Fitting a minibinder to a TssQ family lipoprotein

A protein surface that mixes nonpolar and charged groups poses a chemical problem: a partner has to cover the greasy parts without stripping water from charges it cannot pair with. The site considered here is such a surface, formed by helices and loops of a TssQ family T6SS-associated lipoprotein from a Burkholderiales bacterium. All structures and binding outcomes below come from computation, not experiment.

The target sequence is: MRGRRRAGAYLLLSLAAGCATTAAIEPSPEVVALFWGIGKPDLTSGIKRYQDGDYVAAKYYLTSALASGLVVDQDRVTAHKYLAFLYCAEGDIKLCYDEFVIALDIDRGFTLAPSEASHPVWGVVFDDLKSGADEEIDAPRN

The starting binder, a 63-residue minibinder, is: MTKEEILKKVIELGKDPTPENIKALIKLVIRNPDMSEEAREIAKEIIKKNQEEMEEIMKELKQ

Modelled complex:
Amino acid sequence: MRGRRRAGAYLLLSLAAGCATTAAIEPSPEVVALFWGIGKPDLTSGIKRYQDGDYVAAKYYLTSALASGLVVDQDRVTAHKYLAFLYCAEGDIKLCYDEFVIALDIDRGFTLAPSEASHPVWGVVFDDLKSGADEEIDAPRN
Amino acid sequence: MTKEEILKKVIELGKDPTPENIKALIKLVIRNPDMSEEAREIAKEIIKKNQEEMEEIMKELKQ
């Protein structure tokens, strides 16, 4: 007879969760991989290294995050955004542009924050990308 | 533009890296995906150097 135990188990599960909450239990690597992708820890590390100014490490982790797999589309957009920043900062305009194209392919509403959009290199690249798309649609000039 | 004309333009813009000239260089790279490897590497170094100088200026302004 499982019904009474199931109903009482809801209350007891709540209390047993208080008892069996090993609150220090972190999700297994398999759970992280299922919900966020194998690359999620590397995405987090890549962003932190970028914020710390360690651009070599940031690029490594962001590339690894994408190669390992990210389940959430916004995480993929974020990875490509930061890669564009890194490529533009090292002067690789072609790779910077390509990363922004990929981000826009994932999320057509993708845009830069105002503080990001004012940057003298990747702000120019992103603005040209958006303007080039509009120009091509509206009518090319000579 | 021929590849030689693109290379000369890259060098010309790099001699005076004003904000306007860096913007023009960026657009030149975007518009010319088939530019020579030499021109691409020179443009990359000009833009990278400009970026490094911008970061140093920003650090001084925060002090």
């Amino acid at each position: 007879m499982r019904g009474r135990r199931r109903a009482g188990a809801y209350l007891l599960l709540s209390l047993a969760a208080g008892c069996a909450t090993t609150a220090a239990i972190e999700p297994s690597p398999e759970v992280v991989a299922l919900f966020w992708g194998i690359g999620k820890p590397d995405l987090t590390s890549g962003i932190k290294r970028y914020q710390d100014g360690d651009y070599v490490a940031a690029k490594y982790y962001l590339t690894s995050a994408l190669a390992s797999g990210l389940v959430v589309d916004q995480d993929r957009v974020t990875a490509h955004k930061y890669l564009a920043f890194l490529y533009c900062a090292e002067g690789d305009i072609k790779l910077c542009y390509d990363e922004f194209v990929i981000a826009l392919d994932i999320d057509r509403g993708f845009t830069l924050a105002p503080s990001e959009a004012s940057h003298p290199v990747w702000g120019v690249v992103f603005d040209d990308l958006k303007s080039g798309a509009d120009e091509e649609i509206d009518a090319p000039r000579n | 533009m021929t590849k030689e004309e693109i290379l000369k333009k890259v060098i010309e813009l790099g001699k005076d890296p004003t904000p306007e000239n860096i913007k023009a260089l960026i657009k030149l790279v975007i518009r010319n995906p088939d530019m020579s490897e030499e021109a691409r590497e020179i443009a990359k170094e000009i833009i990278k150097k400009n970026q490094e100088e911008m970061e140093e200026i920003m650090k001084e302004l925060k002090q």

The binder meets the target with its second and third helices. From helix 2, Lys23, Ile26, Val29 and Ile30 lie across a patch formed by the target's Ile93, Tyr97, Val121, Val124 and Val125, while Arg31 makes a salt bridge to the target's Asp128. From helix 3, Arg40, Lys44, Ile47 and Lys48 follow the target from Glu90 to Lys94, and Gln51 and Met54 reach its loop at His119 and Pro120. Each variant makes one change to the best binder so far, called the incumbent, and is compared with it.

With Met54 changed to Gln, the binder is predicted to outperform the starting design in binding the target. Met54, on helix 3, rests against the target's Pro120, whereas the more polar glutamine finds no lasting partner. The binder's Gln51 also loses touch with the target's Ala89. Lost contacts do not explain a gain, so the reason remains open. Gln54 is carried forward, and this variant becomes the incumbent.

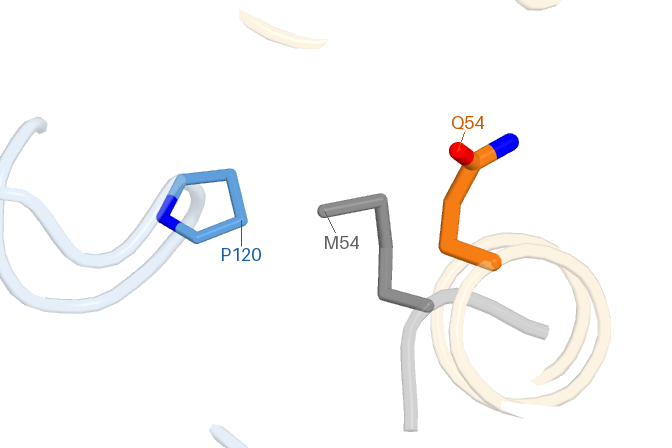
Met54 to Gln near the target's Pro120, with the old side chain in gray, the new one in orange and target residues in blue, as in all the close-ups. Here and below, any dashes link polar atoms that lie close in one sampled model; some don't hold up in repeat predictions, and the text doesn't count them.

For predicted binding, Thr18 to Asn is inconsequential. The position lies in a binder loop, and neither side chain keeps up a contact with the target. Exchanging small polar residues away from the interface plausibly leaves little for the target to sense. Thr18 stays.

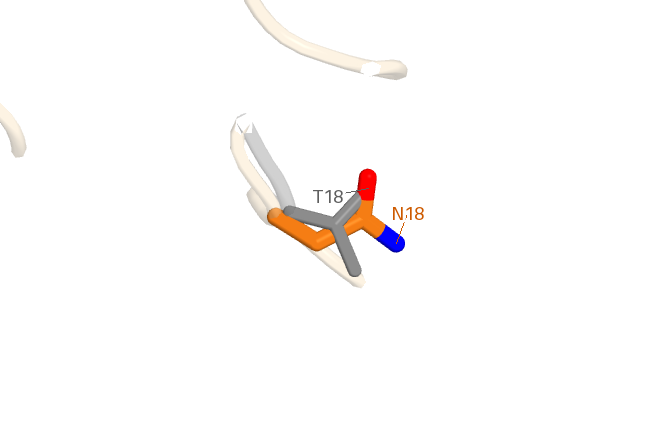
Thr18 to Asn, with no target residue near enough to be drawn.

Gln51 to Trp is predicted to reduce affinity relative to the incumbent. On helix 3, the glutamine hydrogen-bonds to the target's His119 and touches Val121. Tryptophan lies against His119 and Pro120 instead, giving up both the hydrogen bond and the valine. Its broad double ring may be an awkward shape for this spot, and the change is dropped.

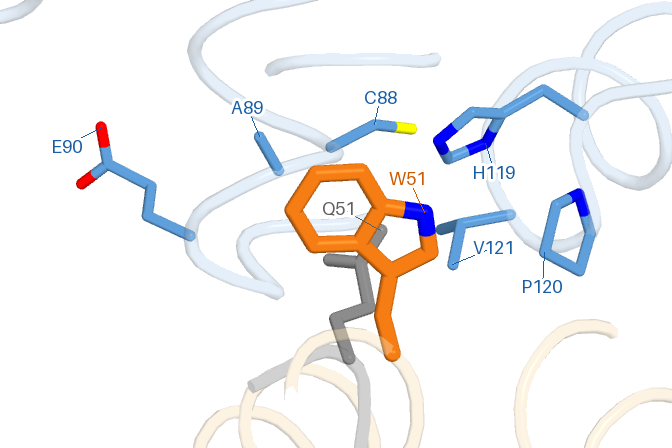
Gln51 to Trp among the target's Ala89, His119, Pro120 and Val121.

Were the binder to take on Lys23 to Leu, the expected result would be a loss of binding. Both side chains reach from helix 2 to the target's Val124, and in the variant the binder's Lys44 and Gln51 add contacts with the target's Glu90 and Ala89, respectively. These contacts do not account for the loss. One possibility is that lysine already suits the position, offering its carbon chain to the valine and its charged tip to water. Lys23 remains.

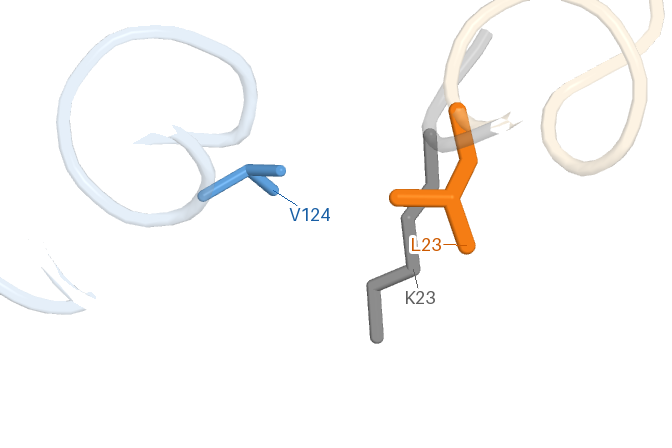
Lys23 to Leu beside the target's Val124.

The Gln51 to Phe variant looks, in the model, like neither a better nor a worse binder than the incumbent. Phenylalanine cannot make the glutamine's hydrogen bond to the target's His119, but it still touches that residue and Val121, and it extends to Ala89 and Trp122. Wider nonpolar contact seems to roughly repay the lost bond. With no net gain, Gln51 stays.

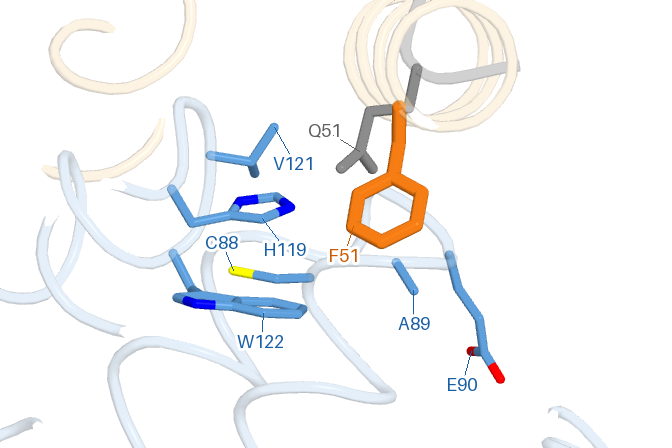
Gln51 to Phe among the target's Ala89, His119, Val121 and Trp122.

Computed binding for Lys44 to Phe falls far below that of the incumbent. In the incumbent, this helix 3 lysine lies along the target's Gly91 and Asp92 and forms a salt bridge with the aspartate. The variant cannot be placed reliably on the target, so its contacts are unknown. A rigid, nonpolar ring is probably a poor neighbor for a loop that presents a carboxylate and polar backbone groups. The lysine is kept.

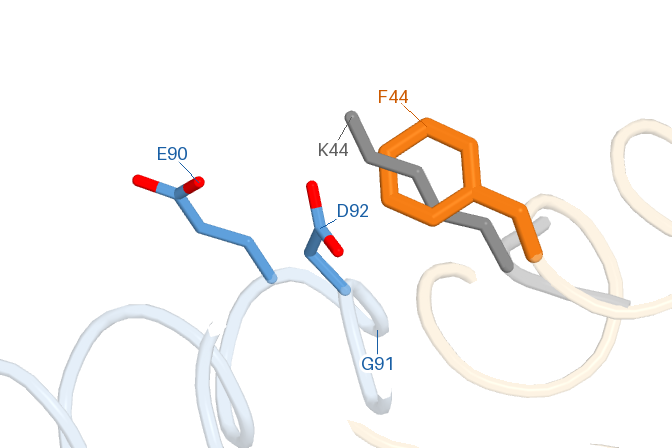
Lys44 to Phe with the target's Glu90, Gly91 and Asp92.

Carrying Gln51 to Pro, the binder is predicted to underperform the incumbent by a wide margin. No trustworthy arrangement of the complex emerges. Proline cannot reproduce the glutamine's hydrogen bond to the target's His119, and it also lacks the backbone NH that a helix relies on. It may therefore distort helix 3, which bears much of the interface. The change is discarded.

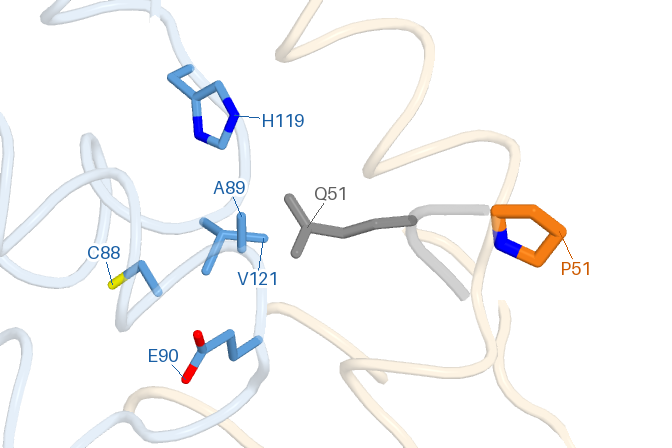
Gln51 to Pro with the target's Ala89, His119 and Val121.

For modelled binding, Val29 to Leu is harmful. Either residue touches the target's Ile93 from helix 2, but with leucine present the binder's neighboring Ile30 loses its own contact with Ile93. The longer side chain may crowd the shared partner and ease its neighbor away, a reminder that added nonpolar bulk helps only where there is room. Val29 stays.

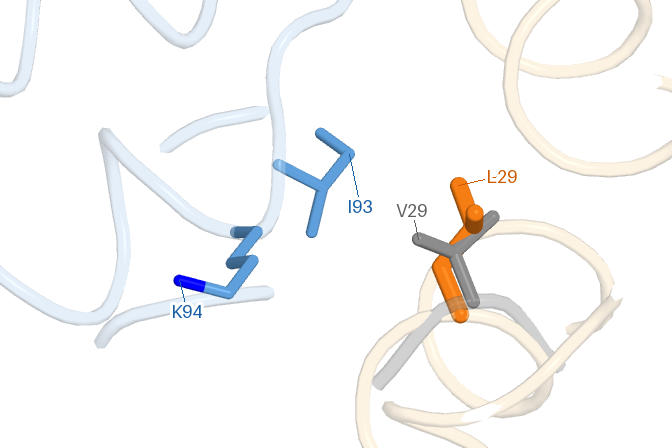
Val29 to Leu beside the target's Ile93 and Lys94.

Ile26 to Val is predicted to lower affinity compared with the incumbent. The isoleucine reaches from helix 2 into the target's cluster of Ile93, Val121 and Val124. Valine, shorter by one carbon, keeps Ile93 and Val124 but loses Val121. The binder's Lys27 gains a contact with the target's Val124, which apparently does not make up for a less completely filled cluster. Ile26 is retained.

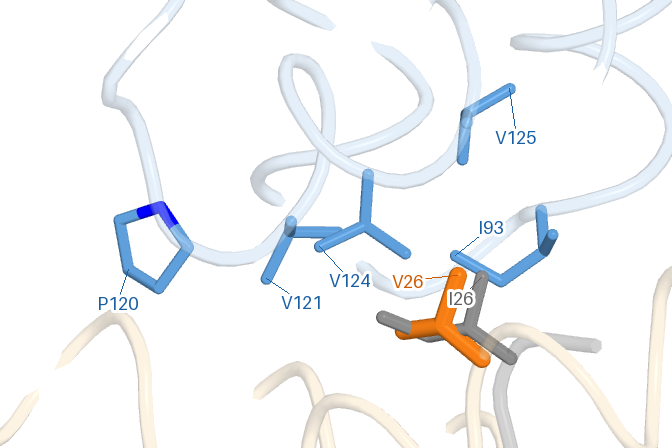
Ile26 to Val facing the target's Ile93, Val121, Val124 and Val125.

Were Lys48 changed to Arg, no appreciable shift in binding would be expected. Both long, positively charged side chains lie against the target's Glu90 from helix 3, and neither is seen to form a salt bridge with it. The contact appears indifferent to the shape of the charged tip. The incumbent keeps its lysine.

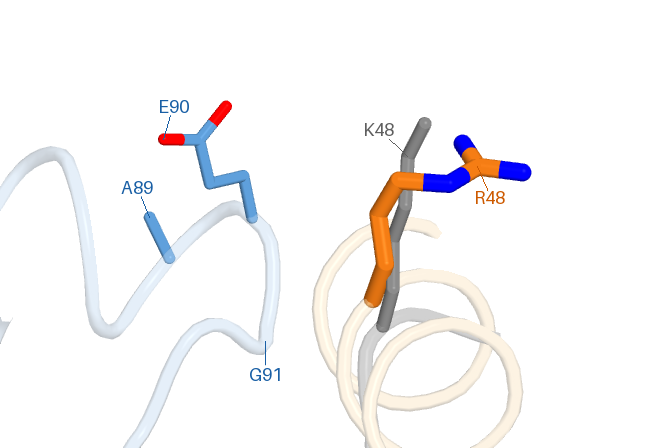
Lys48 to Arg near the target's Ala89, Glu90 and Gly91.

The Lys44 to Arg variant looks, by prediction, like a far worse binder than the incumbent. Arginine could in principle preserve the lysine's salt bridge to the target's Asp92, yet the model finds no convincing way to seat this variant. Positive charge alone is evidently not enough. Since phenylalanine also fares badly here, the space beside the target's Gly91 and Asp92 may not admit a large, flat end group. Lys44 stays.

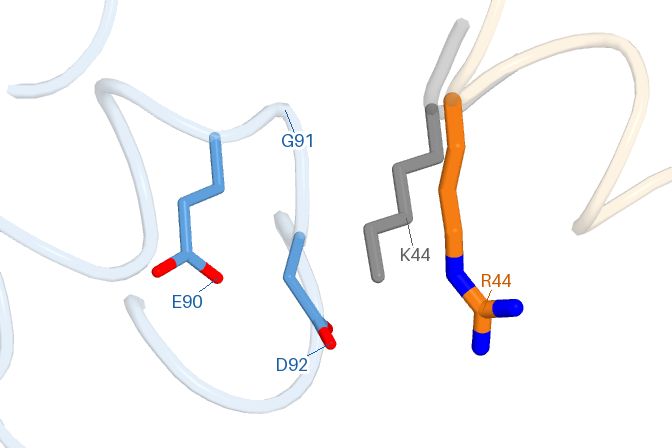
Lys44 to Arg, with the variant laid onto the earlier design's pose beside the target's Glu90, Gly91 and Asp92.

The calculation places Ile30 to Phe far below the incumbent for binding. From helix 2, the isoleucine nestles among the target's Ile93, Tyr97, Val125 and Asp128. With phenylalanine, the binder's position on the target becomes too uncertain to describe. Both residues are hydrophobic, so shape is the likelier problem: the ring may not fit a space that suits a compact branched chain. Ile30 remains.

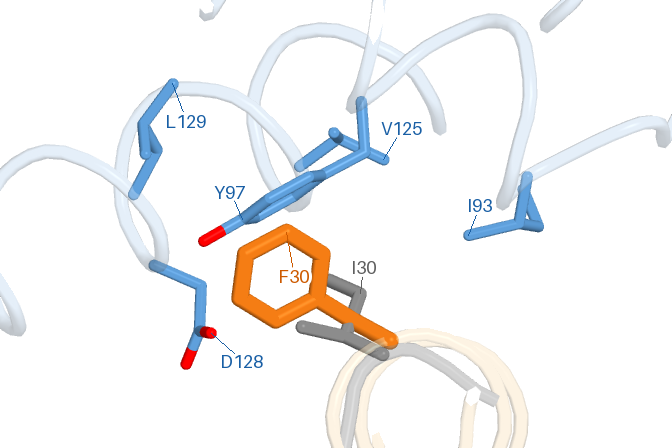
Ile30 to Phe, with the variant laid onto the earlier design's pose among the target's Ile93, Tyr97, Val125, Asp128 and Leu129.

With Asn50 changed to Phe, the binder is predicted to outperform the incumbent. The asparagine, on helix 3, has no persistent contact with the target. Phenylalanine reaches the target's Pro120 and Val121, and the binder's Gln51 regains its contact with the target's Ala89. Aromatic faces sit well against proline rings, and this one probably covers nonpolar surface that asparagine leaves unused. Phe50 joins Gln54 in the new incumbent.

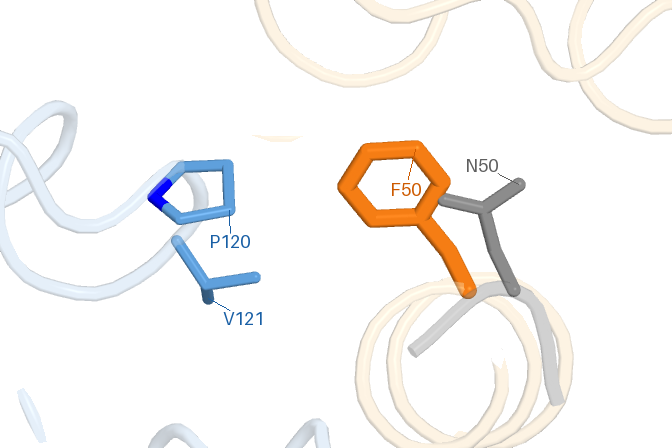
Asn50 to Phe beside the target's Pro120 and Val121.

For predicted binding, Gln51 to Tyr is beneficial. With Phe50 next door, the glutamine touches the target's Ala89 and Val121 but no longer shows its hydrogen bond to His119. Tyrosine gives up Val121, lies against the target's Tyr55, Ala89, His119 and Trp122, and hydrogen-bonds to Tyr55. Elsewhere, the binder's Ile30 loses contact with the target's Val125.

A single ring with a polar tip seems to offer both surface contact and a hydrogen bond, without tryptophan's width. The hydroxyl cannot be given sole credit, however, because phenylalanine was tried here before Phe50 was present. Tyr51 is carried forward into the incumbent.

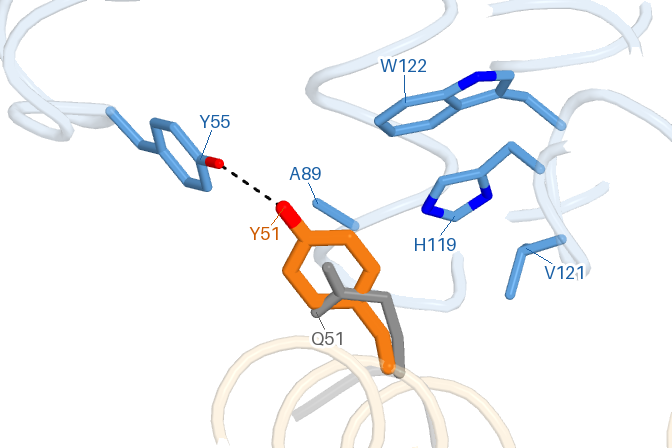
Gln51 to Tyr among the target's Tyr55, Ala89, His119, Val121 and Trp122.

Ile26 to Val, now made alongside Phe50 and Tyr51, is predicted to reduce affinity sharply. The valine again loses the target's Val121 while keeping Ile93 and Val124. Both it and the binder's Ile30 pick up the target's Val125, while the binder's Lys44 parts from the target's Asp92. This could reflect a small shift of the binder around the shorter side chain. Lost reach to Val121 is common to both valine variants, though the contacts do not clearly explain the larger penalty here. Ile26 stays.

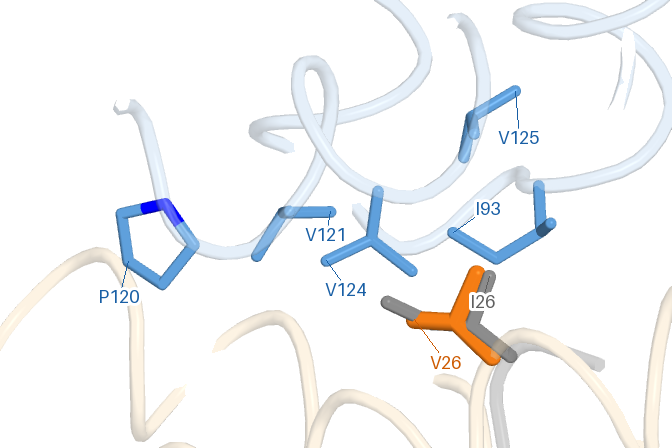
Ile26 to Val with the target's Ile93, Pro120, Val121, Val124 and Val125.

Were the binder to adopt Lys44 to Gln, its expected binding would be about the same. In this incumbent, the lysine touches the target's Glu90, Gly91 and Asp92 without the earlier salt bridge. Glutamine stays against Gly91 and Asp92 and hydrogen-bonds to the backbone of Glu90, while the binder's Ile26 and Ile30 gain the target's Val125. Charge thus seems dispensable in this setting. Set beside the phenylalanine and arginine results, this suggests that the position suits a flexible polar side chain with a small tip. Lys44 is kept.

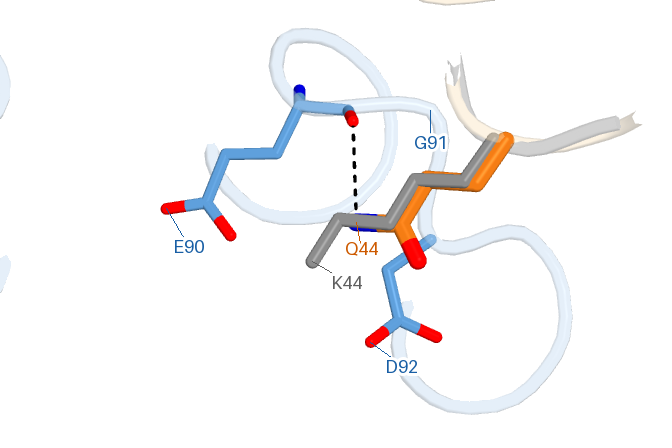
Lys44 to Gln along the target's Glu90, Gly91 and Asp92.

The Phe50 to Met variant looks, in the model, like a much worse binder than the incumbent. Where the ring lies against the target's Pro120 and Val121, methionine only grazes them. Together with the asparagine comparison, this suggests that nonpolar character is insufficient and that a broad, rigid face is what covers this spot. Phe50 remains.

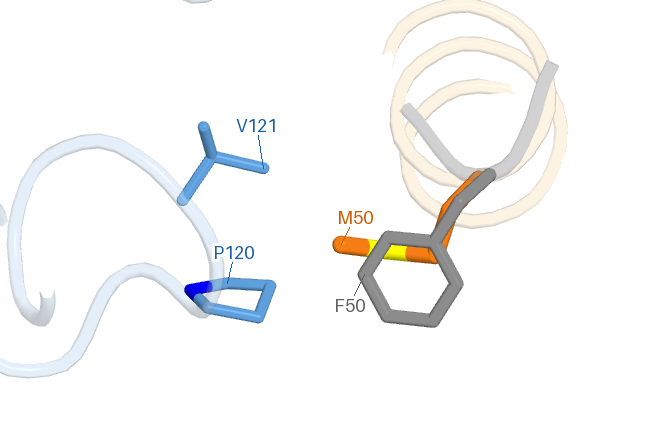
Phe50 to Met next to the target's Pro120 and Val121.

Computed binding for Lys48 to Arg, made with Phe50 and Tyr51 in place, is level with the incumbent. Arginine again reproduces the lysine's contact with the target's Glu90, so the two appear interchangeable in both settings. Lys48 stays.

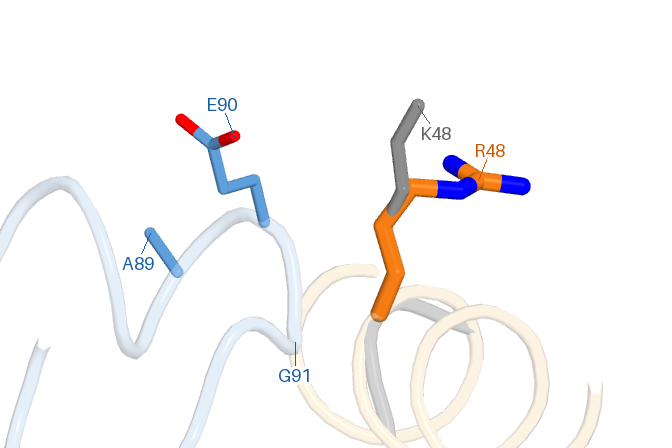
Lys48 to Arg beside the target's Ala89, Glu90 and Gly91.

The best design overall carries Met54 to Gln, Asn50 to Phe and Gln51 to Tyr. It is predicted to bind far better than the starting design, and its interface is modelled with confidence.

Its sequence is: MTKEEILKKVIELGKDPTPENIKALIKLVIRNPDMSEEAREIAKEIIKKFYEEQEEIMKELKQ

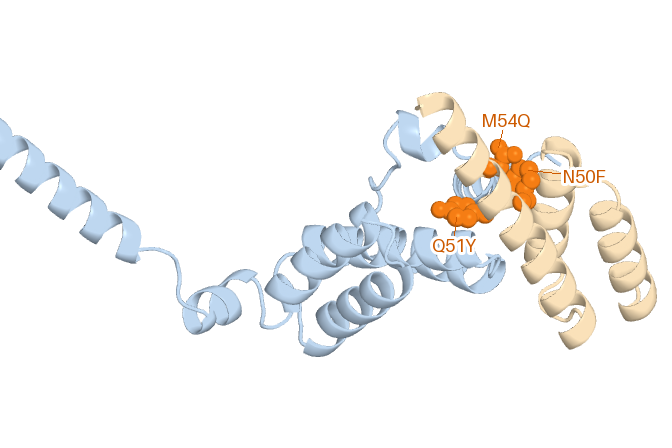
The whole final complex, with the target in pale blue, the binder in pale orange and the side chains that differ from the start as orange spheres.

For this target, the predictions favor closely fitted branched side chains over the patch around its Ile93, Val121 and Val124. On the binder, that means Ile26, Val29 and Ile30, where shortening the first or enlarging either of the others is disfavored. The binder's Ile47 shares this patch and its Arg31 pairs with the target's Asp128, though neither was varied. Next to the target's Val124, lysine is preferred to leucine at binder position 23.

Along helix 3, the predictions favor Phe50 against the target's Pro120 and Val121, and Tyr51 against its His119 and Trp122 with a hydrogen bond to its Tyr55. Glutamine is preferred to methionine at 54, for reasons the contacts leave unclear. Facing the target's acidic stretch from Glu90 to Asp92, binder position 44 accepts lysine or glutamine, and position 48 lysine or arginine. The choices to avoid on this helix, by prediction, are phenylalanine or arginine at 44, methionine at 50, and tryptophan or especially proline at 51.